Student: What is the target, and where does the binder sit on it?

Tutor: It is uL29, a protein of the bacterial large ribosomal subunit. The binder, an antibody Fv, sits on the helices and loops near its N-terminus. All structures and effects on binding here come from computer modelling, not measurement.

Student: The target sequence is MAFTKKVKQVYQNMTIEELKKELDKLTKEYISMNIQKSVKAPDNPMKIRNTRRLIALIKTLIREKELGIRK

The starting design is VH: EVQLQQSGAELVKPGASVKLSCKASGYDITSYEMHWVKQRPGRGLEWIGRIIPLIDLDKYNEKFKSKATLTVDKPSSTAYMQLSSLTSEDSAVYYCARQRHSGGGALDYWGQGTTLTVSS VL: QAVVTQESALTTSPGETVTLTCRSSTGAITTDYNVNWVQEKPDHLFTGLIGGTSKRVPGVPARFSGSLIGNKAALTITGAQTEDEAIYFCALGKDGNWVFGGGTKLTVL

This is the structural model for those sequences.
């Protein structure tokens, strides 16, 4: 999944509960990809980077919504 | 031209499962959400849930969490709804409807509906 | 758990202005809601008219307008036409959840 403006907008419109569910899912995928990388070179190294960036975005969005800075 | 083409009528037995389809054409499905809605005679409309094809994210009405599973196949532009453990209460017409996921959008285009009959 | 209530039926005449309303059991319908209006014509033909409370779907005639009036959402048809005879549903979206009203049967005589 590419890290695009369209993707960011979708996550920005999520509730805190939806964001937490997605964070858990992406974190598990990220760990799995890193385990596979230690065994063989990844088919798509940009996917690992994009997943990391999505995790960071989602953590930021959750923090902002919990603090009341973002609707 | 935007079209949502749903699969044909289904006649199934109680306890079975069914998978209904909604094929989208004329637009980029990754720019929209796909919603599923149930209609029974005299009972109006019930929202079942929606899927966001761009990120493969589903959400359900609590009433339907144990009943419905929403998926999408992006290459074929086809959304699916699987209904499990069918009972007579599941006999209805089911619709797919799209909505722009940029917030504030309309449920602008609807499929023609799929009639599901659950009978013994 | 919200119940969304609409008039069961309304009758109007060609050229008249008619307003359909939509009320939530949980309180006033505010700008926090994405209010939709959807038209059902015979043989299960559904089309969206309004989203975001007041934004017409492209191609929908200008005689259809959406608004908030007091605690309710409203669909106003200014200069009703015979082809406007249909069932009209409001749908309230909030926090990613949707609740449909029971629908209003509009008769144009």
């Amino acid at each position: 999944m590419a890290f695009t403006k369209k993707v960011k907008q979708v996550y920005q419109n999520m509730t805190i509960e939806e964001l937490k569910k997605e964070l858990d899912k992406l974190t598990k995928e990220y760990i799995s990809m890193n385990i596979q990388k230690s065994v063989k070179a990844p088919d798509n190294p940009m996917k690992i980077r994009n997943t990391r960036r999505l995790i960071a975005l989602i953590k930021t969005l959750i923090r902002e919504k919990e603090l009341g800075i973002r609707k | 031209e935007v079209q949502l083409q749903q699969s044909g009528a289904e006649l199934v037995k109680p306890g079975a499962s069914v998978k209904l389809s909604c094929k989208a054409s004329g637009y980029d499905i990754t720019s929209y959400e796909m919603h599923w809605v149930k209609q029974r005679p005299g009972r109006g409309l019930e929202w079942i849930g929606r899927i966001i094809p761009l990120i493969d994210l589903d959400k359900y009405n609590e009433k339907f969490k144990s009943k419905a599973t929403l998926t999408v196949d992006k290459p074929s532009s086809t959304a699916y709804m699987q209904l499990s453990s069918l009972t007579s209460e599941d006999s209805a017409v089911y619709y797919c409807a799209r909505q722009r996921h940029s917030g504030g959008g309309a449920l602008d285009y609807w499929g023609q509906g799929t009639t599901l009959t659950v009978s013994s | 758990q919200a119940v969304v209530t609409q008039e069961s039926a309304l009758t109007t005449s060609p050229g008249e202005t008619v307003t359909l309303t939509c009320r939530s059991s949980t309180g006033a319908i505010t700008t926090d809601y994405n209010v939709n209006w959807v038209q059902e014509k015979p043989d299960h033909l559904f089309t969206g008219l309004i989203g975001g409370t007041s934004k017409r779907v492209p191609g929908v005639p200008a005689r259809f307008s959406g608004s908030l009036i007091g605690n309710k959402a409203a669909l106003t048809i200014t200069g009703a036409q015979t082809e406007d005879e249909a069932i009209y549903f409001c749908a309230l979206g909030k926090d990613g959840n949707w609740v449909f009203g029971g629908g209003t049967k509009l008769t144009v005589l």

How do the two meet?

Tutor: H: and L: mark the binder's heavy and light chains, numbered sequentially along each, and unprefixed residues are the target's. In CDR-H1, H:Asp28 forms a salt bridge with Lys6, to which H:Thr30 and H:Ser31 hydrogen-bond. In CDR-H2, H:Ile52, H:Leu54 and H:Ile55 cover a largely hydrophobic patch around Val7 and Val10, while H:Lys59 pairs with Glu18. In CDR-H3, H:His101 rests against Val10 and makes a backbone hydrogen bond with Asn13.

Student: The first trial puts serine in place of H:Ile55 and isoleucine in place of L:Asp95. What happens?

Tutor: Predicted affinity falls. H:Ile55 nestles against Met1, Val7, Val10 and Tyr11, whereas L:Asp95, in CDR-L3, only grazes Thr15. The variant has no reliable pose. A small, polar serine probably covers that patch poorly, though either substitution could contribute. The starting sequence remains the working design.

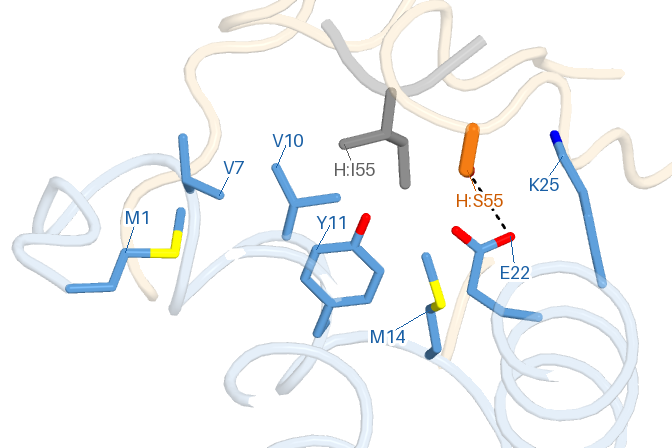
Serine in place of H:Ile55 near the target's Met1, Val7, Val10 and Tyr11, with the old side chain gray, the new one orange and target residues blue. Each close-up shows one of several predicted models, with close polar atoms joined by dashes; the text goes by what most predictions agree on, which may be fewer bonds.

Student: What about glutamate in place of H:Asp58?

Tutor: That is predicted to be neutral. Neither side chain at this CDR-H2 position keeps a steady contact with the target, so lengthening the acid seems to matter little. Aspartate stays.

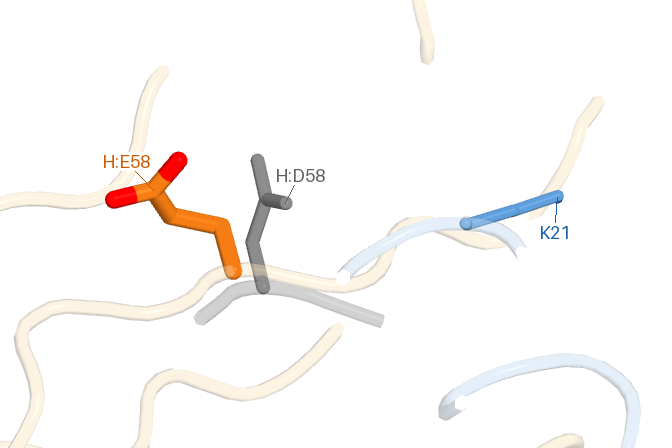
Glutamate in place of H:Asp58, with the target's Lys21.

Student: And asparagine in place of L:Asp95?

Tutor: Predicted affinity is essentially unchanged. Asparagine lies more snugly against Thr15 than aspartate does, but without a clear benefit, which suggests that the charge here is dispensable in this design. It is not adopted.

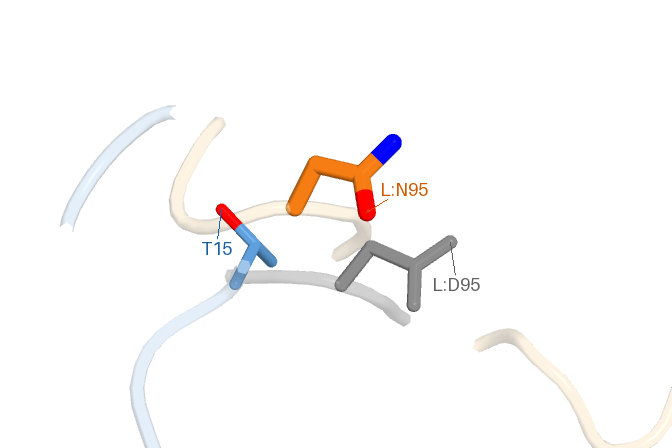
Asparagine in place of L:Asp95, beside the target's Thr15.

Student: How does tryptophan in place of H:Asp28 fare, with arginine in place of H:Asp58?

Tutor: The pair is predicted to destabilize the complex, and the binder's placement becomes uncertain. Tryptophan cannot reproduce the salt bridge from H:Asp28 to Lys6. Position 58 has no steady contact to lose, but reversing its charge near a lysine-rich target may also be costly. Both are dropped.

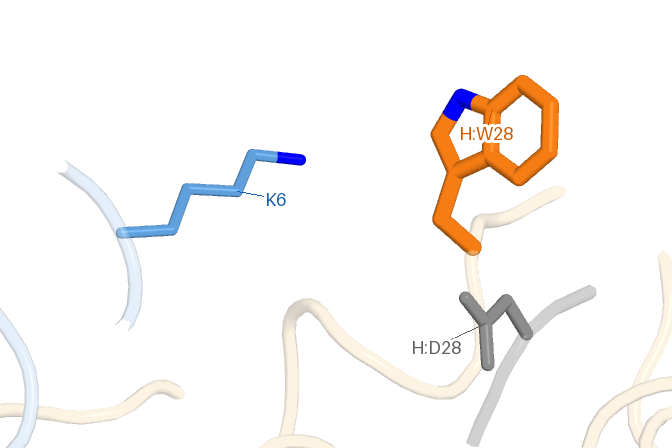
Tryptophan in place of H:Asp28, with the target's Lys6.

Student: Next is aspartate in place of H:Ser31, with leucine in place of H:Gly103.

Tutor: Together they are expected to enhance affinity. At position 31, the hydrogen bond to Lys6 becomes a salt bridge, while H:Leu103 in CDR-H3 only brushes Asn13, as glycine does. L:Asp95 also gains a hydrogen bond to Thr15 and contact with Glu17. Extra negative charge beside Lys6 is a plausible cause, although neither substitution is tested alone. Both enter the working design.

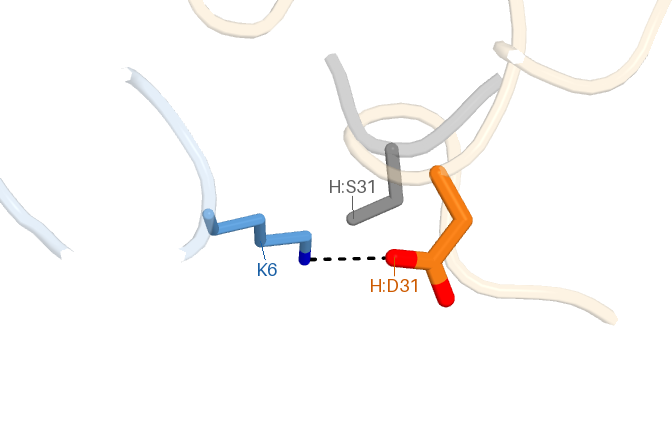
Aspartate in place of H:Ser31, beside the target's Lys6.

Student: What comes of glutamate in place of H:Leu54 and glutamine in place of L:Asp95?

Tutor: Predicted affinity falls sharply, and no trustworthy pose emerges. In the working design, H:Leu54 leans on Lys6 and Val7, and L:Asp95 contacts Thr15 and Glu17. Burying a charge against valine is likely unfavorable, even with a lysine nearby, but disturbing the light-chain contacts may add to the cost. Neither is kept.

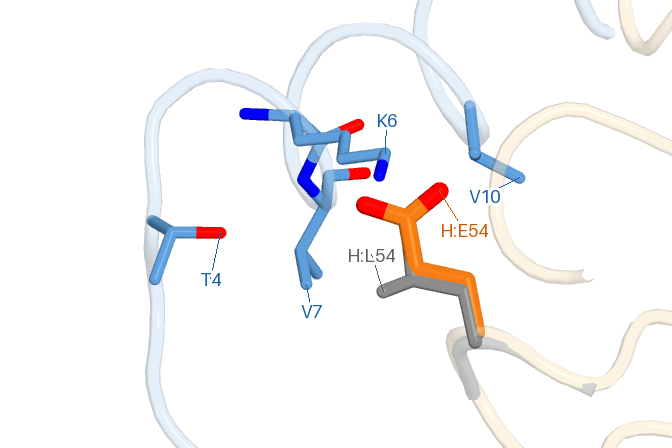
Glutamate in place of H:Leu54, laid onto the earlier design's pose, with the target's Thr4, Lys6, Val7 and Val10.

Student: Suppose we have phenylalanine in place of H:Ile55 and threonine in place of L:Asp95.

Tutor: That variant is predicted to bind far more weakly, with no dependable pose. H:Ile55 now fits against Met1, Val7 and Tyr11, and a broad ring may not suit that space despite being hydrophobic. Threonine could also upset the hydrogen bond from L:Asp95 to Thr15, so the cause stays open. The working design stands.

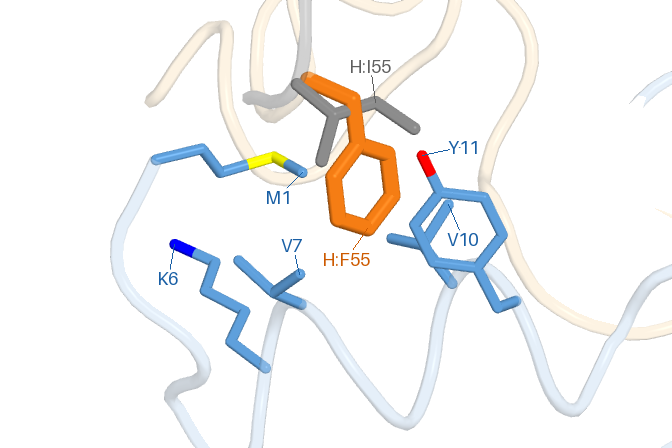
Phenylalanine in place of H:Ile55, laid onto the earlier design's pose, with the target's Met1, Val7, Val10 and Tyr11.

Student: And glutamine in place of H:Asp28, alongside glutamate in place of H:Leu54?

Tutor: The combination is predicted to be deleterious. It removes a charge that pairs with Lys6 and a nonpolar side chain that covers Lys6 and Val7, and the pose is again unresolved. An acid at position 54 apparently does not make up for these losses. Both are set aside.

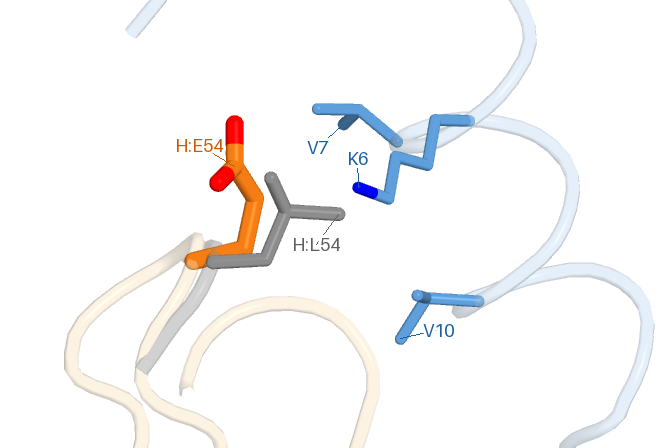
Glutamate in place of H:Leu54, laid onto the earlier design's pose, with the target's Lys6, Val7 and Val10.

Student: What does proline in place of H:Ile55 do alone?

Tutor: It is expected to reduce affinity. Isoleucine reaches Met1, Val7 and Tyr11, whereas the proline variant cannot be placed with confidence. Proline has less reach and constrains the backbone, so it may spoil both the packing and the loop's shape. This time the effect belongs to position 55 alone, and isoleucine stays.

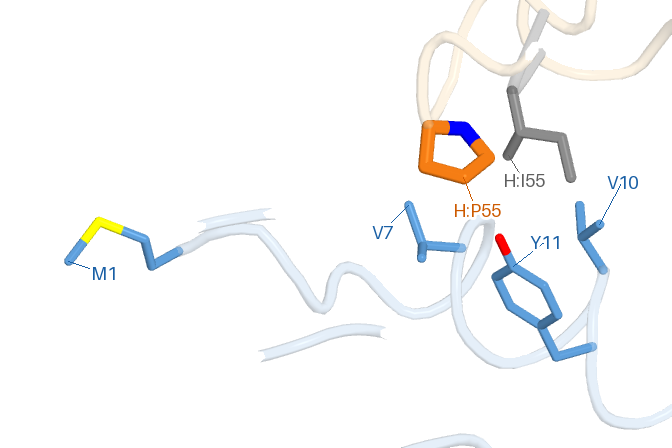
Proline in place of H:Ile55, with the target's Met1, Val7, Val10 and Tyr11.

Student: What if isoleucine in place of H:Leu54 accompanies proline in place of H:Ile55?

Tutor: That is predicted to destabilize the complex greatly, leaving no convincing pose. Both residues over Val7 are altered, and the drop exceeds that for proline alone. Isoleucine branches closer to the backbone than leucine, so shape seems to matter at position 54, at least beside proline. Neither is carried forward.

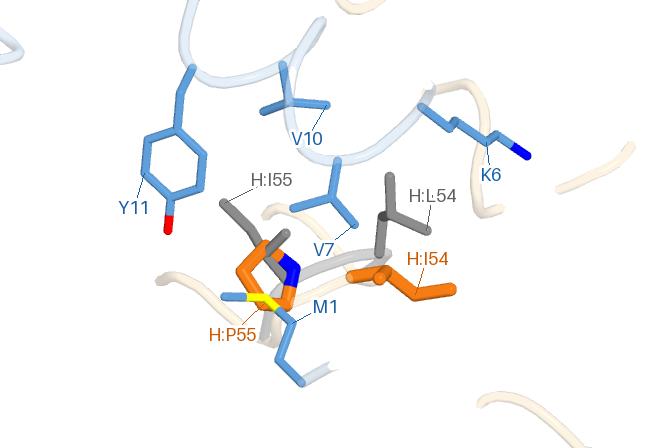
Isoleucine in place of H:Leu54 and proline in place of H:Ile55, laid onto the earlier design's pose, with the target's Met1, Lys6, Val7, Val10 and Tyr11.

Student: How about phenylalanine in place of H:Leu57?

Tutor: Predicted affinity rises substantially. Leucine at this CDR-H2 position rests on Glu22, while phenylalanine lies against Met14, Glu18 and Lys21. Its ring probably suits the methionine and the nonpolar stems of those charged side chains. H:Arg50 also gains a salt bridge to Glu18, and H:Ile55 picks up Val10 and Met14. These gains appear to outweigh the loss of L:Asp95's contacts with Thr15 and Glu17 and of L:Gly96's backbone hydrogen bond to Glu18. H:Phe57 joins the working design.

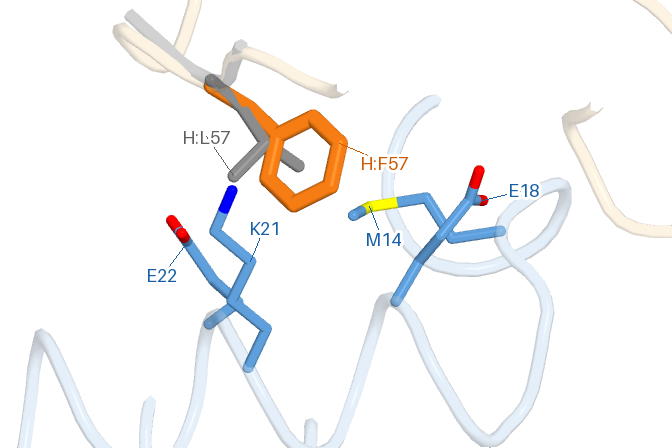
Phenylalanine in place of H:Leu57, with the old binder laid onto the new pose, near the target's Met14, Glu18, Lys21 and Glu22.

Student: Then tyrosine in place of H:Glu33, with arginine in place of H:Asp56?

Tutor: This variant is predicted to bind more tightly. Glutamate at CDR-H1 position 33 has no steady partner, and tyrosine only skims Asn13. Position 56 makes a backbone hydrogen bond with Lys25 before and after, while H:Asp58 loses a salt bridge it has acquired with Lys21. These contacts do not explain the gain, and neither substitution can be credited alone. Both are kept.

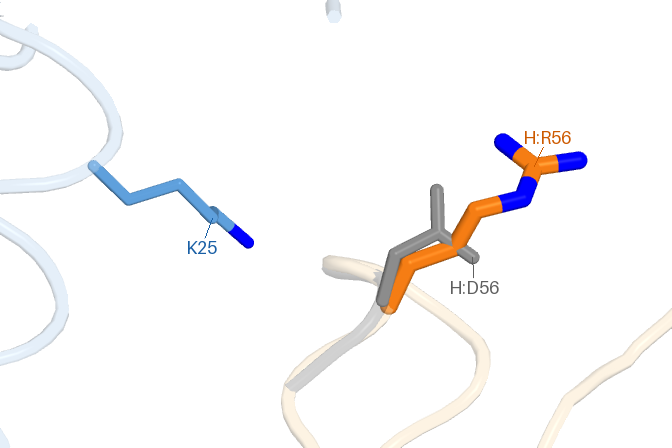
Arginine in place of H:Asp56, with the target's Lys25.

Student: What is the effect of proline in place of H:Arg100?

Tutor: It is predicted to leave affinity about where it is. Neither residue at this CDR-H3 position holds on to the target. Neighboring H:His101 regains a backbone hydrogen bond with Asn13, with no evident advantage, so arginine remains.

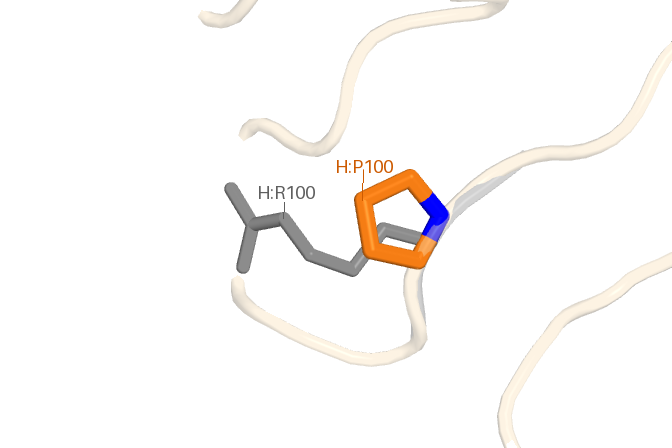
Proline in place of H:Arg100, with no target residue close enough to be drawn.

Student: And phenylalanine in place of H:Tyr33, plus valine in place of H:Ile55?

Tutor: They are expected to reduce affinity. Phenylalanine loses tyrosine's faint contact with Asn13. Valine keeps Met1, Val10, Tyr11 and a backbone hydrogen bond with Lys25, but touches Val7 instead of Met14. The shorter side chain may fill the patch less well, though the missing hydroxyl at position 33 could matter too. The salt bridge from H:Asp58 to Lys21 returns without offsetting the loss, and the working design is unchanged.

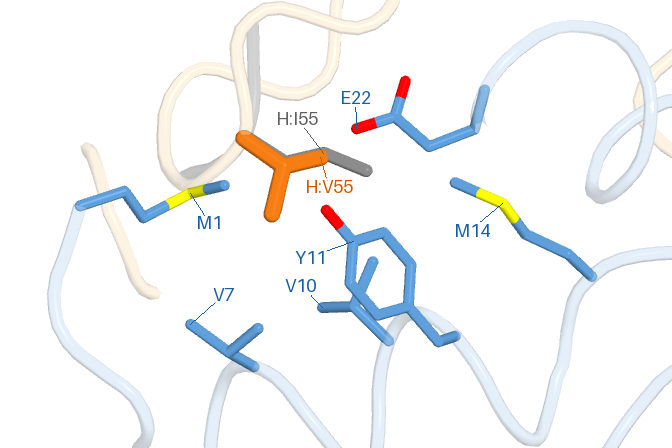
Valine in place of H:Ile55, with the target's Met1, Val7, Val10, Tyr11 and Met14.

Student: What about serine in place of H:Ile55, with glycine in place of H:Ser102?

Tutor: Predicted affinity falls steeply. Serine retains only a glancing contact with Met14, giving up Met1, Val10, Tyr11 and Lys25. Glycine makes a backbone hydrogen bond with Asn13, which H:Ser102 merely grazes. The binder shifts: H:Asp28 and H:Thr30 release Lys6, and H:Ile52 leaves Val10. H:Asp31 now presses against Lys6, and H:Tyr33 against Val10, hydrogen-bonding to its backbone. Losing a hydrophobic anchor is the likely cause, though glycine's share is unknown. Both are discarded.

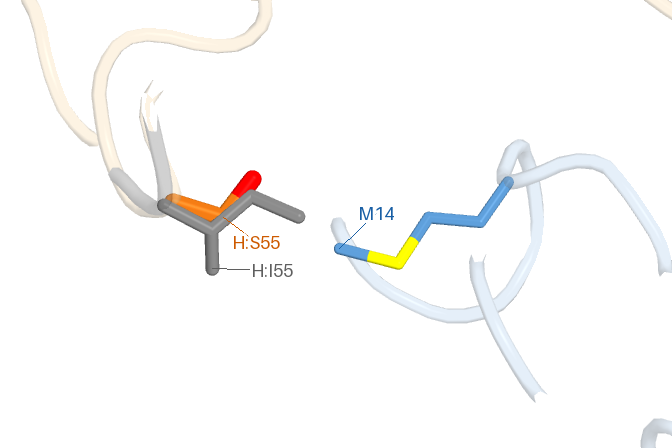
Serine in place of H:Ile55, with the old binder laid onto the new pose, near the target's Met14.

Student: Which design is best overall?

Tutor: The one carrying H:Asp31, H:Tyr33, H:Arg56, H:Phe57 and H:Leu103. It is predicted to bind far more tightly than the start, with a confidently modelled interface.

Its sequence is VH: EVQLQQSGAELVKPGASVKLSCKASGYDITDYYMHWVKQRPGRGLEWIGRIIPLIRFDKYNEKFKSKATLTVDKPSSTAYMQLSSLTSEDSAVYYCARQRHSLGGALDYWGQGTTLTVSS VL: QAVVTQESALTTSPGETVTLTCRSSTGAITTDYNVNWVQEKPDHLFTGLIGGTSKRVPGVPARFSGSLIGNKAALTITGAQTEDEAIYFCALGKDGNWVFGGGTKLTVL

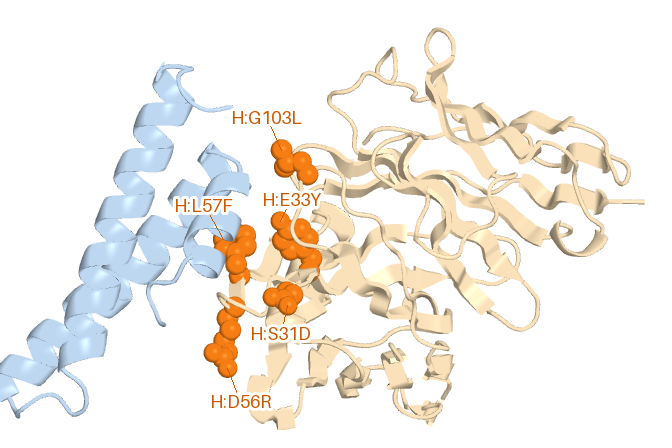
The whole final complex, with the target pale blue, the binder pale orange and side chains that differ from the start as orange spheres.

Student: So what does this target want from a binder?

Tutor: The predictions favor a hydrophobic CDR-H2 flanked by complementary charges. H:Ile52, H:Leu54 and H:Ile55 cover the patch formed by Met1, Val7, Val10, Tyr11 and Met14. An aromatic ring at H:Phe57, the clearest single gain, extends that cover toward Glu18, Lys21 and Glu22. On one side, the acids H:Asp28 and H:Asp31 and the hydroxyl of H:Thr30 hold Lys6. On the other, the basic H:Arg50 and H:Lys59 pair with Glu18.

Conservative changes at H:Asp58 and L:Asp95 are predicted to be neutral, as is proline at H:Arg100. The predictions argue against making H:Ile55 smaller, polar, aromatic or rigid, putting a charge at H:Leu54, or removing the charge of H:Asp28, although most of that evidence comes from paired substitutions.